# Fitting a minibinder to a helical face of fox interleukin-6

How do we cover an oily patch that has charges all around it? Our site on interleukin-6 from the red fox, Vulpes vulpes, mixes leucine, isoleucine, methionine and tyrosine with lysines and glutamates. A binder has to displace water from the first group while remaining an acceptable neighbour to the second.

Here is the target: FPTPGPLAGDSKDDATSISLPLTSANKVEELIKYILGKISALRKEMCDKFNKCEDSKEALAENNLHLPILEGKDGCFQSGFNQETCLTRITTGLMEFQLHLNILQNNYEGDKENAQSVHMSTKILVQMLKSKVKNQDEVTTPDPTTDATLQAILQSQNEWLKHTTIHLILRSLEDFLQFSLRAVRIM

And here is our starting binder, 68 residues long: MSEDDYENFKEFLRFMVRLALEDEGGKLSKEEEEAFLEFMRDFLSSFFSPEDVEKLMKALRKITKEAQ

Structure prediction before any mutation:
């Protein structure tokens, strides 16, 4: 959506509003697929360069990260589907991932440009989805305390924990977006 | 920004232009194009300095014109 201008200009404009050519459901789907491709490249790099191809259960128990997950109550699955509930949950979940991705891109030791691309593309996706949510009161700002824990881990000297944590964030976002893609196709 | 960063961001700009043109017959009205370009300027301003935003916007305008 364009920046609010310094002038309203209502009297000199046409009576019709100008539609942003990014809001259709098929374009949301295409952006999700683009992000998934970039995540796949980052996950391959984590496997090839940092030997993080699969997760250890011990690392999962130690990280205590509250990574967003889509659940049945979110209304995104065919059983119990609810479009408004689902859109809101996807939007807020991706907003929470934005906090993780901002810190990840600043600390990623591989192809930093790809990490930034995931962060930027996910932010555009959030903006596109926000425009489709009817009840804006339910789109809440994420709690920033999750950032402090992640920042401490990614700035530590423990390379195994850092790489494991990055791997978990990328896998979790990939899963979240794969379910989001299925939900968008139902809408 | 570095030359490698610039080329990566141009790939992203090309993707966004392709996305904007999808299902539009490969062409935006003048008003739609202006709305798209302003949206992208606002978005890029949250990630880049004003100098870099103008460099990227110059590239974006060229990519948008050539894609149509």
């Amino acid at each position: 959506f364009p920046t609010p201008g310094p002038l309203a200009g209502d009297s000199k404009d046409d009576a019709t509003s100008i539609s942003l050519p990014l809001t259709s459901a098929n374009k949301v789907e295409e952006l999700i697929k683009y992000i998934l491709g970039k995540i796949s490249a980052l996950r391959k790099e984590m496997c090839d360069k940092f030997n993080k191809c699969e997760d250890s259960k011990e690392a999962l128990a130690e990280n205590n990260l509250h990574l967003p997950i889509l659940e049945g109550k979110d209304g995104c699955f065919q059983s119990g589907f609810n479009q408004e509930t689902c859109l809101t949950r996807i939007t807020t979940g991706l907003m929470e991932f934005q906090l993780h991705l901002n810190i990840l891109q600043n600390n990623y030791e591989g192809d930093k440009e790809n990490a930034q691309s995931v962060h930027m593309s996910t932010k555009i996706l959030v903006q596109m989805l926000k425009s489709k949510v009817k009840n804006q009161d339910e789109v809440t700002t994420p709690d920033p305390t999750t950032d402090a824990t992640l920042q401490a881990i990614l700035q530590s000297q423990n390379e195994w924990l850092k790489h494991t944590t990055i791997h978990l964030i990328l896998r979790s976002l990939e899963d979240f977006l794969q379910f989001s893609l299925r939900a968008v196709r139902i809408m | 920004m570095s030359e490698d960063d610039y080329e990566n961001f141009k790939e992203f700009l090309r993707f966004m232009v392709r996305l904007a043109l999808e299902d539009e017959g490969g062409k935006l009205s003048k008003e739609e194009e202006e709305a798209f370009l302003e949206f992208m300027r606002d978005f890029l301003s949250s990630f880049f300095s004003p100098e870099d935003v103008e460099k990227l916007m110059k590239a974006l305008r060229k990519i948008t014109k050539e894609a149509q």

Every structure and binding effect here is a prediction model's presumably reasonable guess, and none is measured. Each mutant is made from, and compared with, the best design so far, which we call the parent. Mutations are always in the binder.

## The two ends of helix 1 and the adjoining loop

We begin with p.Asp4Lys in the binder's first helix, together with p.Glu22Met in the loop after it. Predicted affinity is far higher. Binder Asp4 has no steady partner, whereas Lys4 forms a salt bridge with target Asp111. In the loop, Glu22 sits close to the like charge of target Glu30. Met22 removes that charge, lies against target Asn26, Lys27 and Glu30, and keeps the backbone hydrogen bond to Lys27. Both changes make electrostatic sense, but we cannot divide the credit. This double mutant becomes the parent.

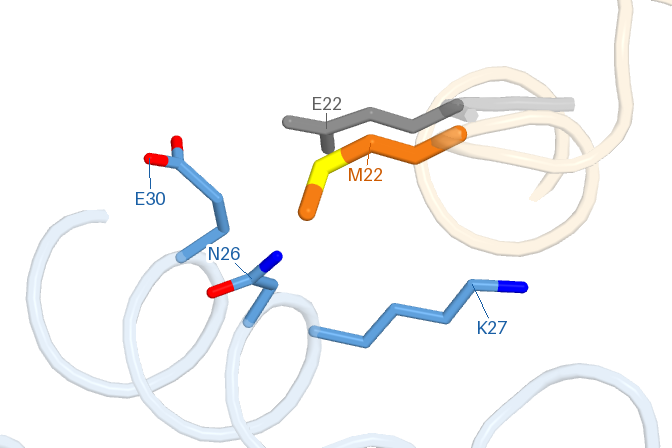
The p.Glu22Met site, with the old side chain in gray, the new one in orange, and target Asn26, Lys27 and Glu30 in blue. Throughout, dashed lines are the polar contacts of just the one model drawn; the description keeps to bonds found in a majority of the models.

Now take p.Leu19Asp, late in helix 1, with p.Met22Asp. This mutant is predicted to bind far worse. The parent's Leu19 nestles against target Leu22, Lys27 and Met128, with binder Met22 covering the neighbouring surface. The mutant cannot be placed with confidence, so we have no new contacts to read. Plausibly, carboxylates are costly to bury here, particularly near target Glu30.

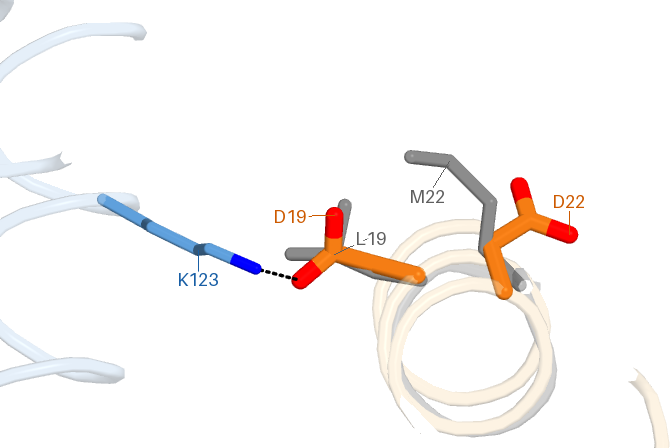
The p.Leu19Asp and p.Met22Asp sites with target Lys123, the old binder overlaid on the new pose.

What about p.Leu19Tyr alone? The modelled interface deteriorates. The binder adopts a different pose, in which Tyr19 meets target Phe1, Ile124, Gln127 and Met128, and the leucine's contacts with target Leu22 and Lys27 are gone. The larger ring may not fit where leucine does.

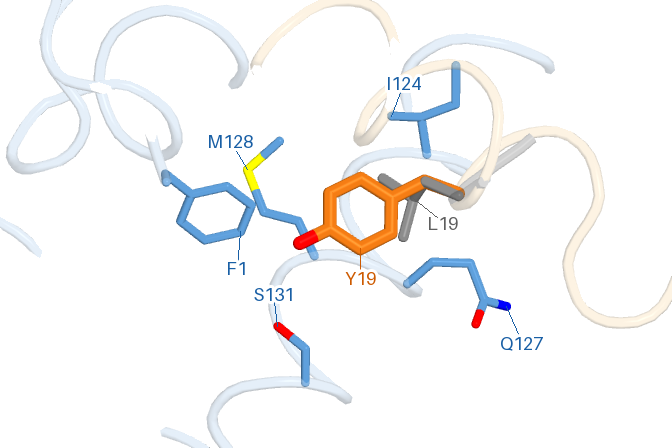
The p.Leu19Tyr site with target Phe1, Ile124, Gln127, Met128 and Ser131, the old binder overlaid on the new pose.

Pair p.Leu19Tyr with the loop mutation p.Asp23Ser, and predicted affinity is far lower than the parent's. Again the pose changes, putting Tyr19 against target Ile124, Gln127 and Met128. Binder Asp23 hydrogen-bonds to target Asn26, but Ser23 ends up beside target Lys123. The drop is larger than with tyrosine alone, which suggests that the aspartate contributes something of its own.

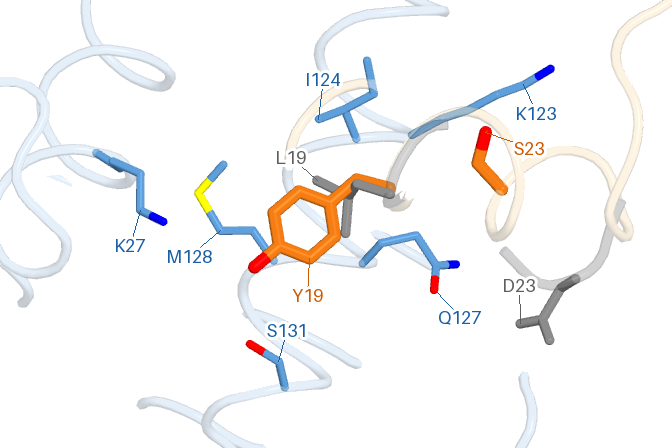
The p.Leu19Tyr and p.Asp23Ser sites with target Lys27, Lys123, Ile124, Gln127 and Met128, the old binder overlaid on the new pose.

Back near the start of helix 1, the p.Asp5Thr mutant is predicted to bind better. Asp5 rests against target Glu113, one negative charge beside another. Threonine keeps the contact and offers a hydrogen bond, so a likely repulsion becomes an attraction. Nearby, binder Lys4 gains a salt bridge to the same glutamate, while binder Asn8 touches it and hydrogen-bonds to target Ser117. We carry Thr5 forward.

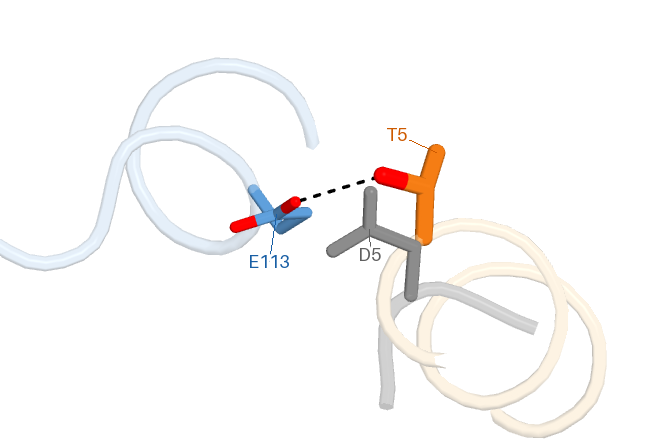
The p.Asp5Thr site with target Glu113.

## Along the face of helix 1 and into the loop

With p.Phe15Val, predicted affinity is about the same. Phe15 spans target Leu31 and Tyr34, and the shorter valine reaches only the tyrosine. Binder Glu11 and Phe12 lose touch with that tyrosine, but binder Leu19 picks up target Leu31, perhaps compensating. The parent keeps its phenylalanine.

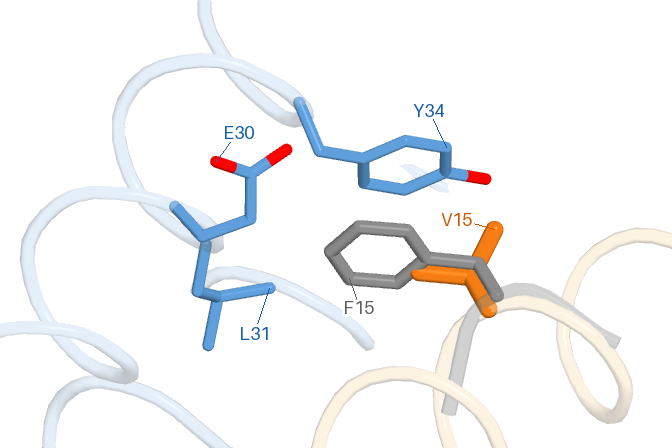
The p.Phe15Val site with target Glu30, Leu31 and Tyr34.

Next comes p.Leu19Tyr on the Thr5 parent, and the modelled interface deteriorates sharply. This time the residue stays by target Lys27 and keeps its backbone hydrogen bond, but trades target Leu22 for Leu20 and Leu31. Its neighbours are disturbed too: binder Met16 leaves target Leu22, and binder Ala20 loses its backbone hydrogen bond to target Lys27. Tyrosine finds partners, then, but apparently at the expense of the surrounding fit.

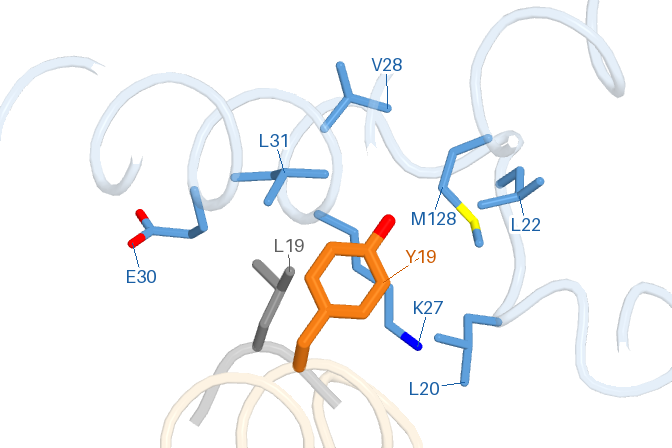
The p.Leu19Tyr site with target residues including Leu20, Leu22, Lys27 and Leu31.

The p.Phe12Met mutant is predicted to bind about as well as the parent. The ring lies against target Tyr34, Met120 and Ser121, and methionine keeps Tyr34 and Met120 while exchanging Ser121 for Ser117. A flexible hydrophobic chain seems an adequate substitute, though we do not carry it forward.

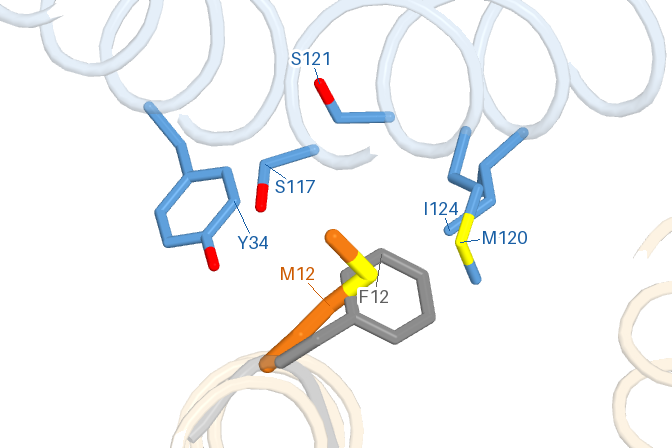
The p.Phe12Met site with target Tyr34, Ser117, Met120, Ser121 and Ile124.

Combining p.Thr5Asn with p.Asp23Ala gives a far lower predicted affinity. In the parent, these positions hydrogen-bond to target Glu113 and Asn26, respectively. The mutant sits differently, with Asn5 lacking a steady partner and Ala23 against target Lys123 and Gln127. Those hydrogen bonds may help to orient the helix, but we cannot say which mutation matters more.

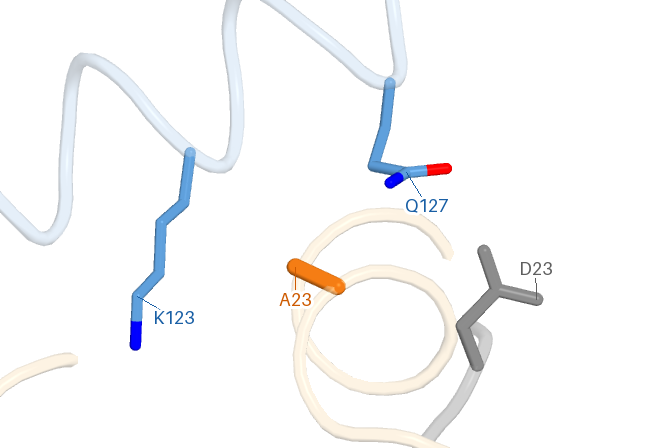
The p.Asp23Ala site with target Lys123 and Gln127, the old binder overlaid on the new pose.

Now consider p.Phe9Asn with p.Asp23Leu. The pair is predicted to bind far worse. Phe9 normally covers target Gln116 and Met120, and Asp23 bonds to target Asn26. For the mutant, no reliable pose emerges. We have made a hydrophobic contact polar and a polar contact hydrophobic, and either or both could be responsible.

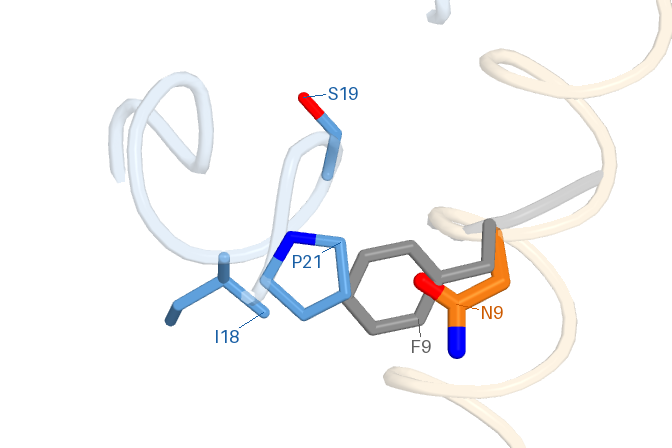
The p.Phe9Asn site with target Ile18, Ser19 and Pro21, the old binder overlaid on the new pose.

## Helix 2

Moving to the binder's second helix, p.Phe43Ile improves the modelled interface slightly. Phe43 touches target Met120, Lys123 and Ile124, while isoleucine keeps just Met120 and Ile124. Binder Phe12 and Met40 now reach target Ile124 as well, so the smaller side chain may let its neighbours settle in. Some polar contacts along helix 1 disappear, including the bridge from binder Lys4 to target Glu113, which may limit the gain. This mutant becomes the parent.

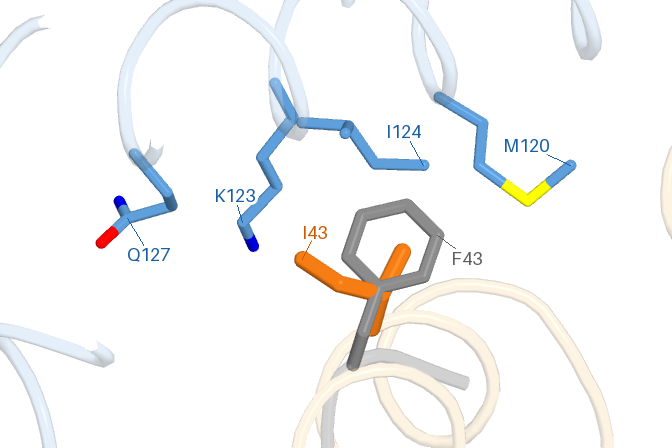
The p.Phe43Ile site with target Met120, Lys123, Ile124 and Gln127.

Next door, p.Asp42Asn leaves predicted affinity essentially unchanged. In this background neither side chain makes lasting contact with the target, so the charge presumably matters little. Asp42 stays.

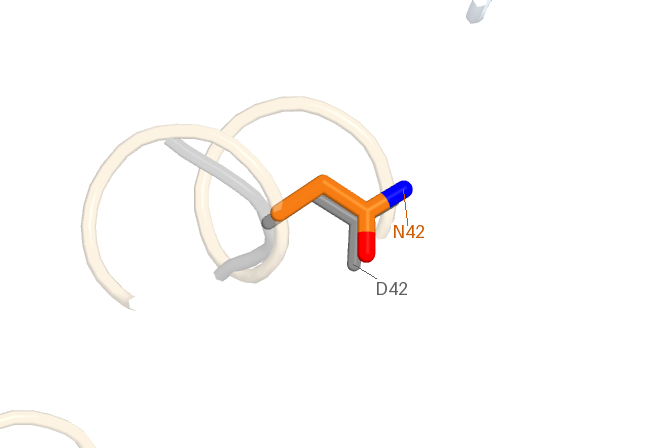
The p.Asp42Asn site, with no target residue near enough to draw.

## Where both helices meet the target

Returning to helix 1, the p.Asn8His mutant is predicted to bind much like the parent. Asn8 only grazes target Glu113. Histidine lies against target Glu113 and Asn114, and hydrogen-bonds to the Glu113 backbone and to target Ser117. These richer contacts do not explain the flat result, and we keep Asn8.

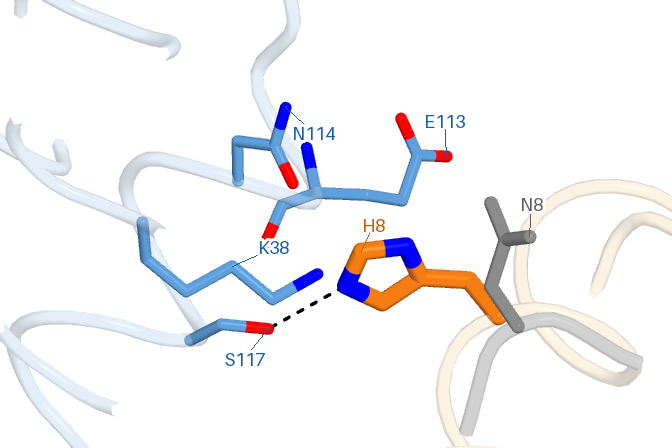
The p.Asn8His site with target Lys38, Glu113, Asn114 and Ser117.

With p.Phe12Ile in helix 1 and p.Ser46His in helix 2, the modelled interface holds about steady. Ile12 retains target Met120 but gives up target Tyr34 and Ile124 for Ser117. His46 leans on target Lys123, where serine makes a hydrogen bond. The mutations could each be neutral, or they could cancel, and neither is kept.

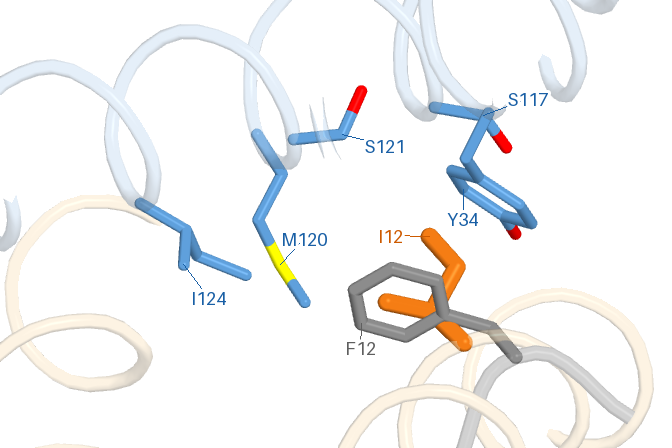
The p.Phe12Ile site with target Tyr34, Ser117, Met120, Ser121 and Ile124.

## The whole interface

The best design overall carries p.Asp4Lys, p.Asp5Thr, p.Glu22Met and p.Phe43Ile. Its interface is modelled with confidence, and its predicted affinity is far higher than that of the start.

Here is its sequence: MSEKTYENFKEFLRFMVRLALMDEGGKLSKEEEEAFLEFMRDILSSFFSPEDVEKLMKALRKITKEAQ

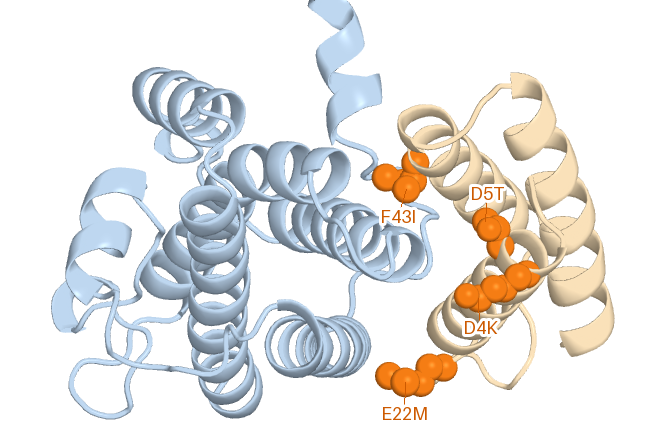
The final complex, with the target in pale blue, the binder in pale orange, and side chains that differ from the start as orange spheres.

So what does this target want? The predictions favor a hydrophobic centre. Binder Phe9, Phe12, Met16, Phe39, Met40, Ile43 and Phe47 cover the patch around target Met120 and Ile124, while binder Phe15, Leu19 and Phe36 extend that cover toward target Leu22 and Tyr34. There is some latitude in shape: methionine serves at binder position 12, valine serves at 15, and isoleucine has a slight edge over phenylalanine at 43. At position 19 they favor leucine, since every mutant with tyrosine or aspartate there fares worse.

Around that centre, the predictions favor keeping acids away from target Glu30 and Glu113, with methionine at binder position 22 and a small hydrogen-bonding threonine at 5. Binder Lys4 can reach nearby target acids, but it is never tested alone and has no steady contact in the final model. In the binder's loop, they favor preserving the backbone hydrogen bonds to target Lys27 and the bond from Asp23 to target Asn26, although that aspartate is only ever replaced alongside another mutation. What they suggest avoiding is like charge at the rim, charge or extra bulk at position 19, and the assumption that more contacts must mean higher predicted affinity.